# Fitting a minibinder to a hemerythrin domain

The surface this binder covers is a mostly helical patch on a hemerythrin domain-containing protein from a Deltaproteobacteria bacterium. One side is a loop running into a helix. The other is a helical stretch where isoleucine, methionine and leucine lie among lysine and arginine. The 72-residue minibinder meets it with its first and third helices.

Target: MNATMERLSRQHRDVLGRLAAIESASTDGGDFAEFSAYLAHEVTQHFALEERALFPVLARHLSLVQGPLAVMNAEHVAFGDLLRDLAAAVRGDDHNRQRANVAEIIHLLRDHIAKEDRILFPMAARLLSVTEQGEVDTRAARLAGAELAV

Starting binder: MSLKDYKRLIMDDLLKQLNDDEKEEIKPYSDAIERKLDNNGLDTDEDIEEANKLLGEYIDKFNKIKEKRKKQ

The predicted pose of the binder on its target:
């Protein structure tokens, strides 16, 4: 597995740890404002790395329209919707709504990460040539550059 | 979507790229995956890893078929 997919998998472990922690805290009426900020920053950047470095190269082998990459992109969109709803619930001090949104986000991210870690990334390592895996890493490096970051 | 369904989605997405003769050539590999995915016992990490091994072999065969196409 190339350097970018290894990085994405490490980020998955960090996300899963945070999901377990907030799940435990949610039974006590925990503060979800910090969790909402974490998602908006860390998970959004993680998805951008997938969408702009990995998926464009994988799209040479897997369909973006009704295939496995379309499923991943749709889940990224669904996450954005849930995050917006959570942020609104935090601003409105609506604790029942916050708990409901957090539960949906945990479920979505766990299922999403499982498909990537257990299936998509191992299979991508077999589908992508050595050159194509190098292209993924080049795209990822360009995203870290200040003038190319968006 | 379940892990089972996602594996099938990958397999089917690749299969669409092959012509009829190539589909026959890869058929033993796709059949092996279908038999494993029809097993209701895909709940353990070992079952998931066995199915991943079969999907990996399918992809390796797919790559060989595509390489033969380039040489012809």
């Amino acid at each position: 597995m190339n350097a970018t997919m290894e990085r994405l998998s490490r980020q998955h472990r960090d996300v899963l740890g945070r999901l377990a922690a907030i799940e435990s805290a949610s039974t006590d009426g925990g503060d979800f404002a910090e969790f909402s900020a974490y998602l908006a920053h860390e998970v959004t950047q993680h998805f951008a790395l997938e969408e702009r470095a990995l998926f464009p190269v994988l799209a040479r082998h897997l369909s973006l329209v009704q295939g496995p990459l379309a499923v991943m992109n749709a889940e990224h969109v669904a996450f954005g919707d849930l995050l917006r709803d959570l942020a609104a619930a935090v601003r409105g001090d609506d604790h029942n709504r916050q708990r409901a949104n957090v539960a949906e986000i945990i479920h979505l991210l766990r299922d999403h990460i499982a498909k990537e870690d257990r299936i998509l990334f191992p299979m991508a390592a077999r589908l992508l040539s050595v050159t194509e895996q190098g292209e993924v890493d080049t795209r990822a490096a360009r995203l870290a550059g200040a003038e190319l970051a968006v | 979507m379940s892990l089972k369904d996602y594996k099938r989605l990958i397999m089917d997405d690749l299969l669409k790229q092959l012509n009829d003769d190539e589909k026959e050539e890869i058929k033993p590999y796709s059949d092996a995956i279908e038999r494993k995915l029809d097993n209701n016992g895909l709940d353990t990490d070992e079952d998931i890893e066995e199915a991943n091994k079969l999907l990996g072999e399918y992809i390796d065969k797919f790559n060989k078929i595509k390489e033969k196409r380039k040489k012809q």

All structures and binding effects here are computed, and none has been measured. Each candidate is one mutation in the binder, compared with the parent, meaning the best design so far.

## The N-terminus and helix 3

The first candidate, M1F, changes a loop methionine that rests on the target's Val71. It behaves in the predictions as a binder equivalent to the parent. The ring keeps Val71 and adds Lys115, for no apparent benefit.

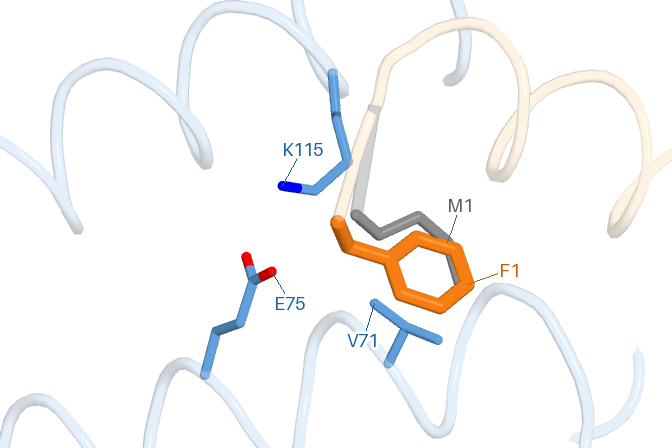
M1F beside the target's Val71, Glu75 and Lys115, with the old side chain gray, the new one orange and target residues blue. Dashes in these pictures mark polar contacts in a single prediction; a bond that most other predictions lack is treated as absent in the text.

N63E replaces a helix 3 asparagine that hydrogen-bonds to the backbone of the target's Arg126. With it included, the binder is expected to track the parent closely. Glutamate only grazes His61 and Leu127, so the hydrogen bond seems dispensable.

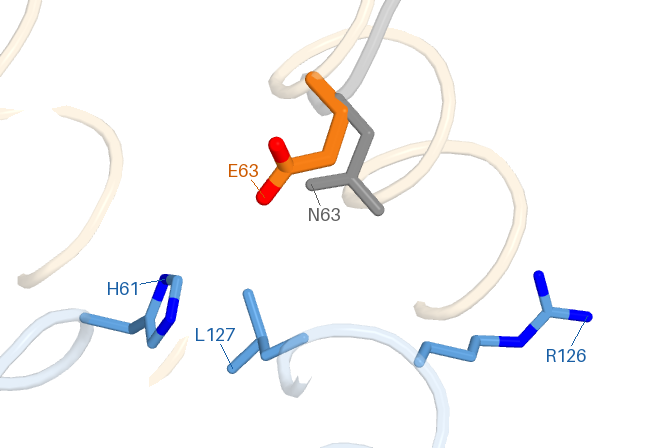
N63E with the target's His61, Arg126 and Leu127.

E57P puts proline in helix 3, where Glu57 just brushes the target's Arg126. If it goes ahead, the parent is predicted to be the better binder. Proline makes no lasting contact, although the binder's Ile10 and Phe62 gain packing on the target's Met123 and Leu127. The likely cost is to the helix, since proline cannot donate a backbone hydrogen bond.

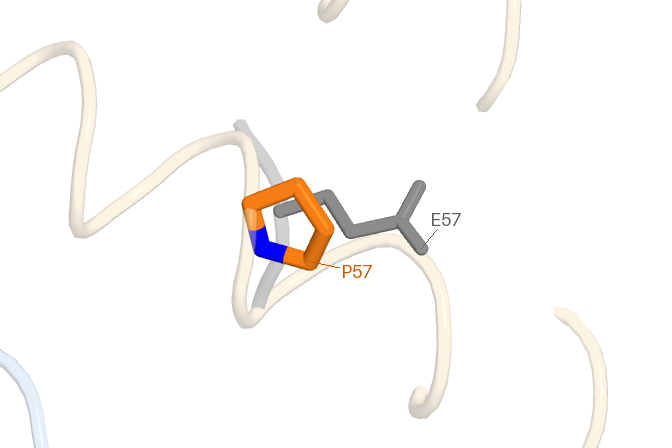
E57P, with no target residue near enough to be drawn.

In N52F, a ring replaces the helix 3 asparagine that hydrogen-bonds to the backbone of the target's Arg118. The variant is modelled as a severely compromised binder. Phenylalanine hardly reaches Arg118 or Ile119. The binder's Ile10 picks up Ile119, but its Asp13 stops packing on the target's Ser63 and its Gly56 loses a hydrogen bond to Arg126. A rigid, bulky ring may fit poorly enough here to shift both helices.

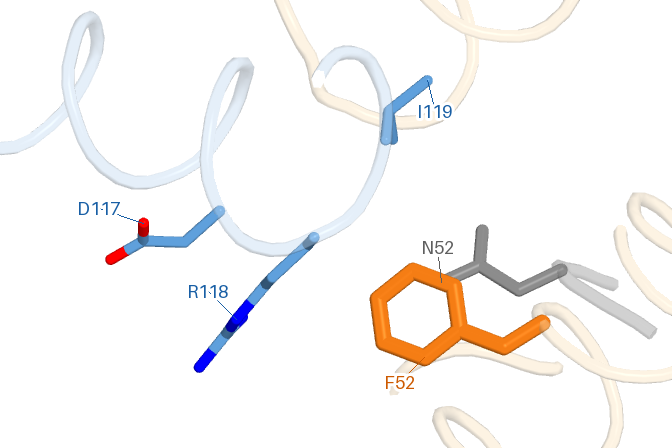
N52F with the target's Asp117, Arg118 and Ile119.

## Around the target's Arg118 and Ile119

L3D introduces a charge in helix 1, where Leu3 lies against the target's Ala114, Lys115 and Ile119. Predicted binding stays level with the parent. Aspartate retains only a faint touch on Ile119, while the binder's Phe62 gains the target's Leu127. The leucine's packing appears to be optional.

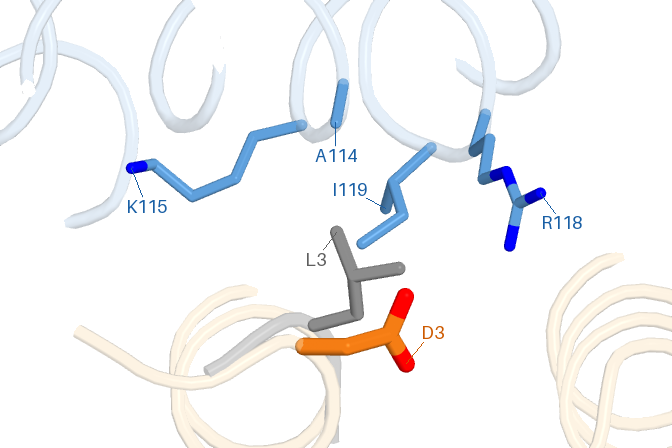
L3D with the target's Ala114, Lys115, Arg118 and Ile119.

D45M removes the helix 3 aspartate that forms a salt bridge with the target's Arg118. The variant is expected to match the parent. Methionine finds no stable partner, and the binder's Gly56 loses its hydrogen bond to Arg126. The bridge may be worth little because water competes for both charges.

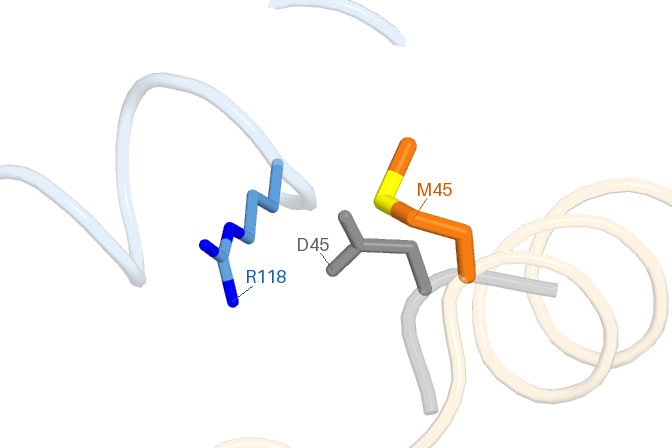
D45M with the target's Arg118.

K7I changes a helix 1 lysine that packs against the target's Ile119. The variant behaves as an improved binder in the model and becomes the parent. Isoleucine keeps that contact, plausibly offering a better nonpolar partner while removing a positive charge near a basic surface. The binder's Leu3 lets go of Ile119, and its Ile10 and Phe62 gain Met123 and Leu127. Those gains also came with E57P, so they are unlikely to be the whole explanation.

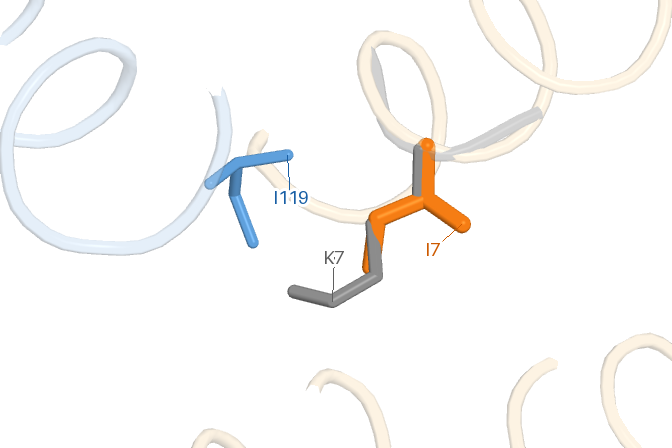
K7I with the target's Ile119.

## Helix 3 at Leu127, helix 1 at Ile119

N63S shortens the binder's Asn63, which bonds to the backbone of the target's Arg126. The binder is predicted to keep pace with the parent, which now carries K7I. Serine only skims Leu127, and the binder's Leu14 loses its hold on that residue. As with glutamate, the missing hydrogen bond has no evident cost.

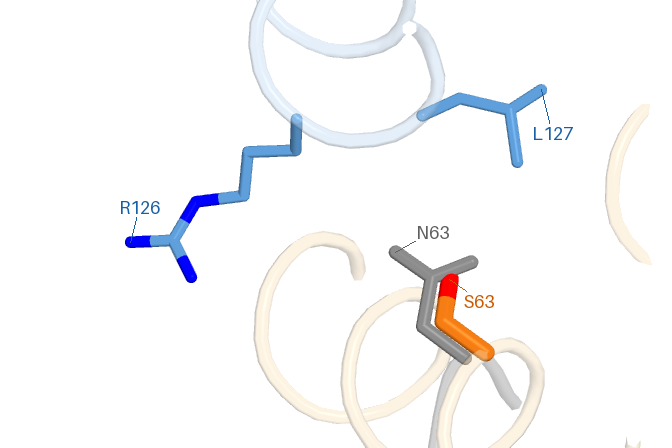
N63S with the target's Arg126 and Leu127.

I7V trims a carbon from the isoleucine resting on the target's Ile119. If it goes ahead, computed binding is about the same. Valine still reaches Ile119, suggesting that a branched nonpolar side chain matters more than its exact length. The parent keeps isoleucine.

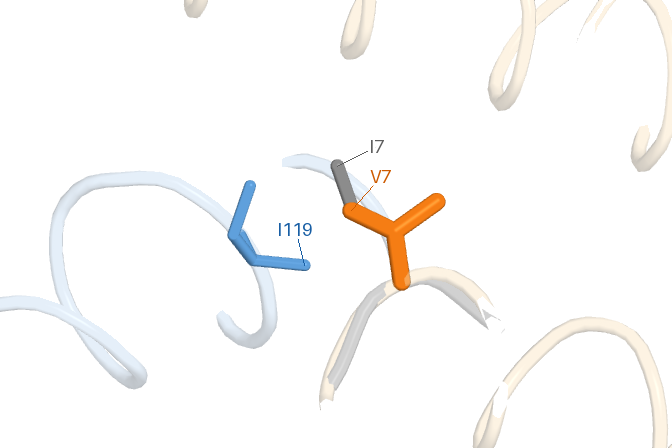
I7V with the target's Ile119.

F62A strips the helix 3 ring that now leans on the target's Leu127. The variant is predicted to be equivalent to the parent. Alanine has no persistent contact, further evidence that this ring does not account for the gain from K7I.

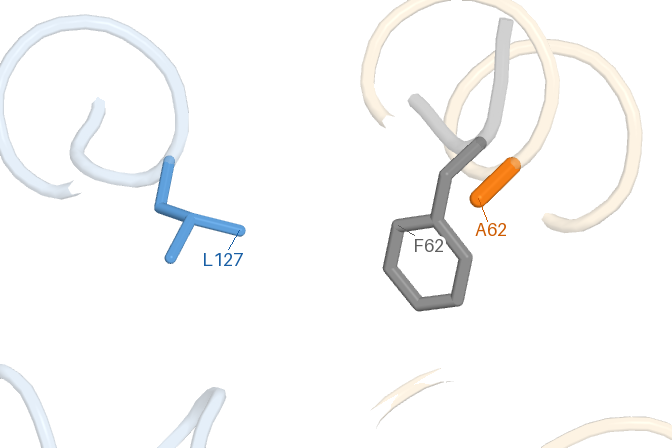
F62A with the target's Leu127.

## Helix 1 along the target's Pro68

Y6I alters a well-connected binder residue: Tyr6 hydrogen-bonds to the backbone of the target's Pro68 and packs on Pro68, Val71, Met72, Lys115 and Ile119. The variant is expected to follow the parent closely. Isoleucine gives up the hydrogen bond and Met72 but keeps the rest. Other contacts rearrange, perhaps in compensation: the binder's Met1 bonds to Lys115 and its Leu3 regains Ile119, while its Asp13, Leu14 and Phe62 each lose some packing.

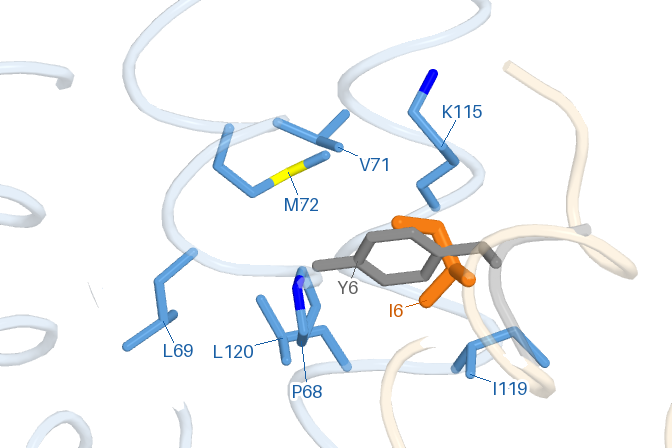
Y6I amid the target's Pro68, Val71, Met72, Lys115 and Ile119.

D13Q lengthens and neutralizes a helix 1 aspartate that touches the target's Leu62 and Pro68 and bonds to the backbone of its Ser63. The prediction is a match for the parent. Glutamine keeps these contacts, packs on Ser63 and adds a backbone bond to Gln66, while the binder's Leu14 slips off Leu62. The changes may cancel out.

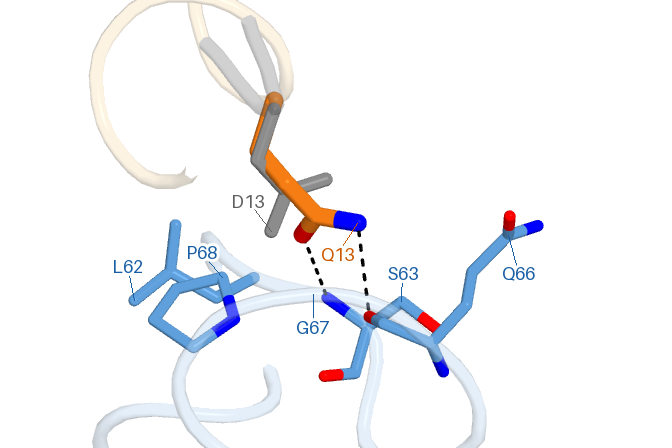
D13Q with the target's Leu62, Ser63, Gln66, Gly67 and Pro68.

## The acidic residues near Arg118

D45E extends the binder's salt-bridge partner for the target's Arg118. The variant is modelled as an equivalent binder. Glutamate preserves the bridge, but since methionine did as well without it, the position seems permissive.

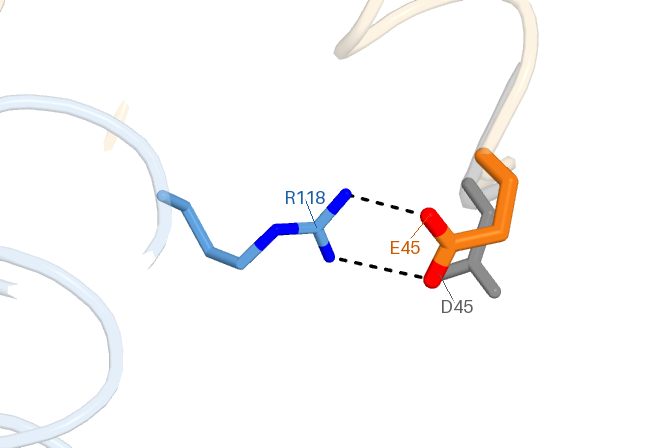
D45E with the target's Arg118.

E49Q neutralizes a helix 3 glutamate that has no regular contact with the target. With it in place, the binder should track the parent, according to the model. Glutamine makes no lasting contact either, so this charge probably contributes little.

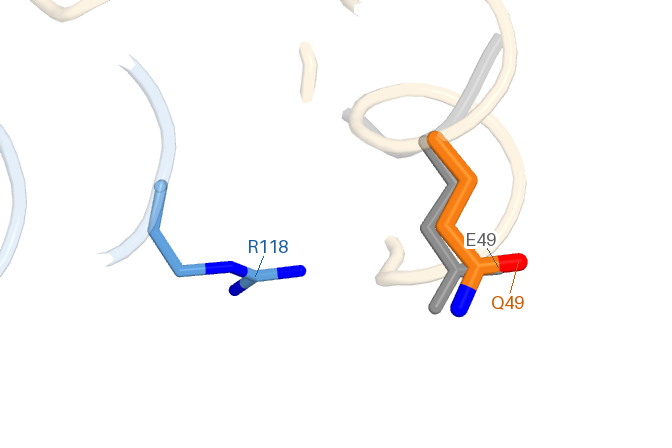
E49Q near the target's Arg118.

## Between Pro68 and Ile119

Y6L returns to the tyrosine that spans the target from Pro68, Val71 and Met72 to Lys115 and Ile119. The parent is matched in predicted binding. Leucine holds Pro68, Lys115 and Ile119, without the hydrogen bond. The binder's Met1 engages Lys115 and its Leu3 trades Ala114 for Ile119, so neighbors may again be compensating.

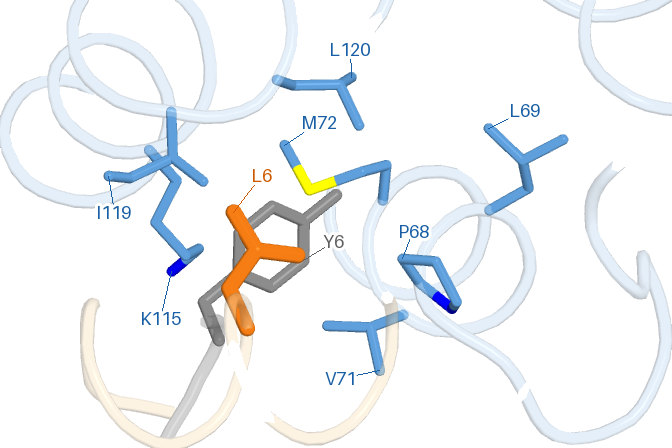
Y6L amid the target's Pro68, Val71, Met72, Lys115 and Ile119.

L9E places a charge where the binder's Leu9 meets the target's Gly67 and Pro68. The variant's computed binding is on a par with the parent's. Glutamate touches both and also Val71, probably packing with its carbon stem while its charge stays in water.

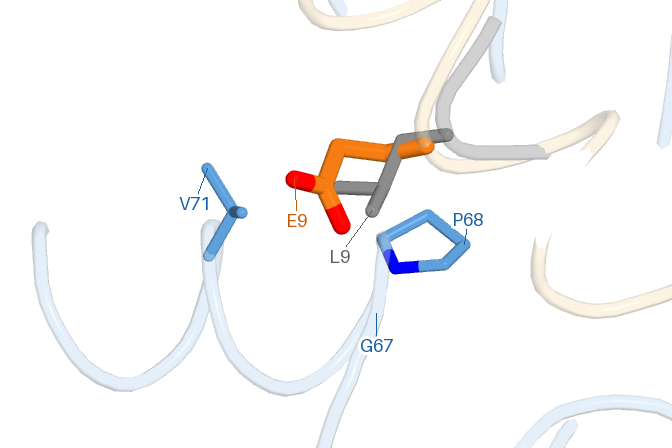
L9E with the target's Gly67, Pro68 and Val71.

Y6F removes only the hydroxyl from Tyr6, the binder residue that bonds to the backbone of the target's Pro68. The binder is expected to stay close to the parent. The ring packs on Pro68, Met72, Lys115, Ile119 and now Leu120, but leaves Val71. All three replacements suggest that nonpolar bulk is sufficient here.

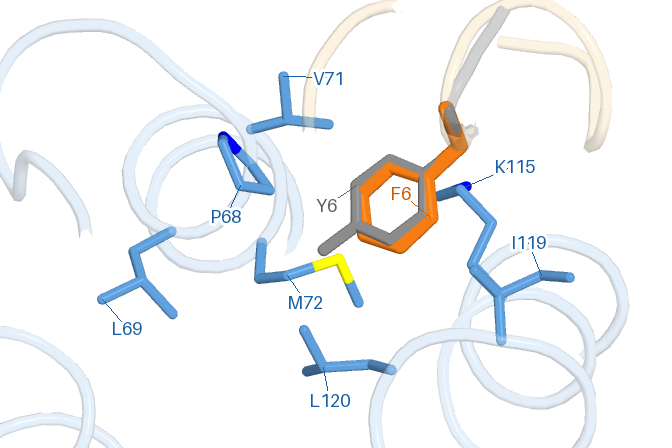
Y6F amid the target's Pro68, Met72, Lys115, Ile119 and Leu120.

## The Arg118 backbone and the Ser63 loop

N52M replaces the binder's Asn52, the hydrogen-bond partner of the target's Arg118 backbone. If it goes ahead, the parent is predicted to be outperformed, so it is carried forward alongside K7I. Methionine exchanges the hydrogen bond for packing on Ile119. Phenylalanine, tried before K7I, lost the same bond without gaining firm packing, which suggests that a slim, flexible chain can settle where a ring cannot.

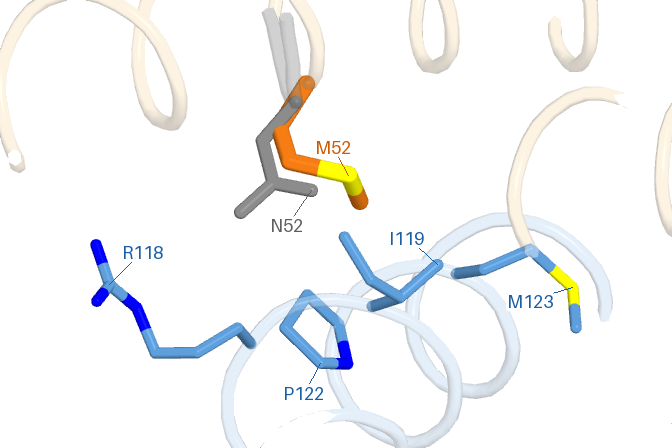
N52M with the target's Arg118, Ile119, Pro122 and Met123.

D13Q is now tried on the K7I/N52M parent, whose Asp13 packs on the target's Leu62, Ser63 and Pro68 and bonds to the Ser63 backbone. The variant is modelled as an equivalent binder. Glutamine bonds to the Ser63 and Gln66 backbones and packs on Gly67 and Pro68. The binder's Asp60 gains packing on Arg126, but its Leu9 and Leu14 lose Val71 and Leu62. Again the extra bond brings no net gain, and aspartate stays.

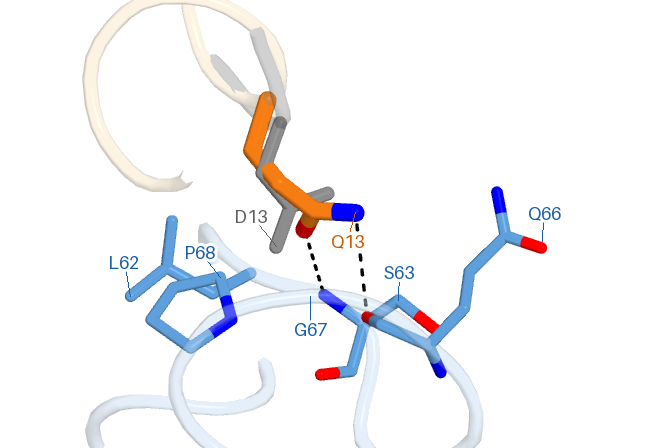
D13Q on the K7I/N52M parent, with the target's Leu62, Ser63, Gln66, Gly67 and Pro68.

## What this surface asks for

The best design overall is K7I/N52M, which is predicted to bind better than the start, with a confidently modelled interface.

Final binder: MSLKDYIRLIMDDLLKQLNDDEKEEIKPYSDAIERKLDNNGLDTDEDIEEAMKLLGEYIDKFNKIKEKRKKQ

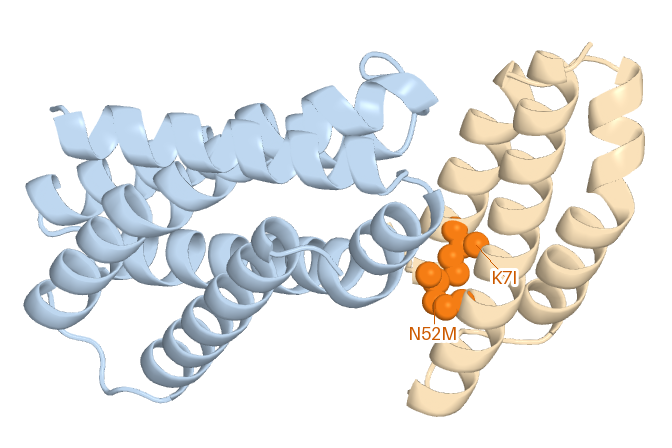
The final complex, with the target pale blue, the binder pale orange and the side chains that differ from the start as orange spheres.

Above all, the predictions favor nonpolar packing on the target's Ile119 from both binder helices: isoleucine or valine at position 7, and flexible methionine at 52. Position 6 links the target's Pro68 to Lys115 and Ile119, and accepts tyrosine, phenylalanine, leucine or isoleucine. The binder's Ile10, Leu14, Leu55 and Ile59 cover Leu62, Pro68, Met123 and Leu127 on the target, though their importance was not tested by mutation.

The predictions are largely indifferent to the changes tried at binder positions 1, 3, 9, 13, 45, 49, 62 and 63, even when a hydrogen bond or salt bridge comes or goes. They favor keeping proline out of helix 3 at position 57 and, most strongly, avoiding a bulky phenylalanine ring at 52.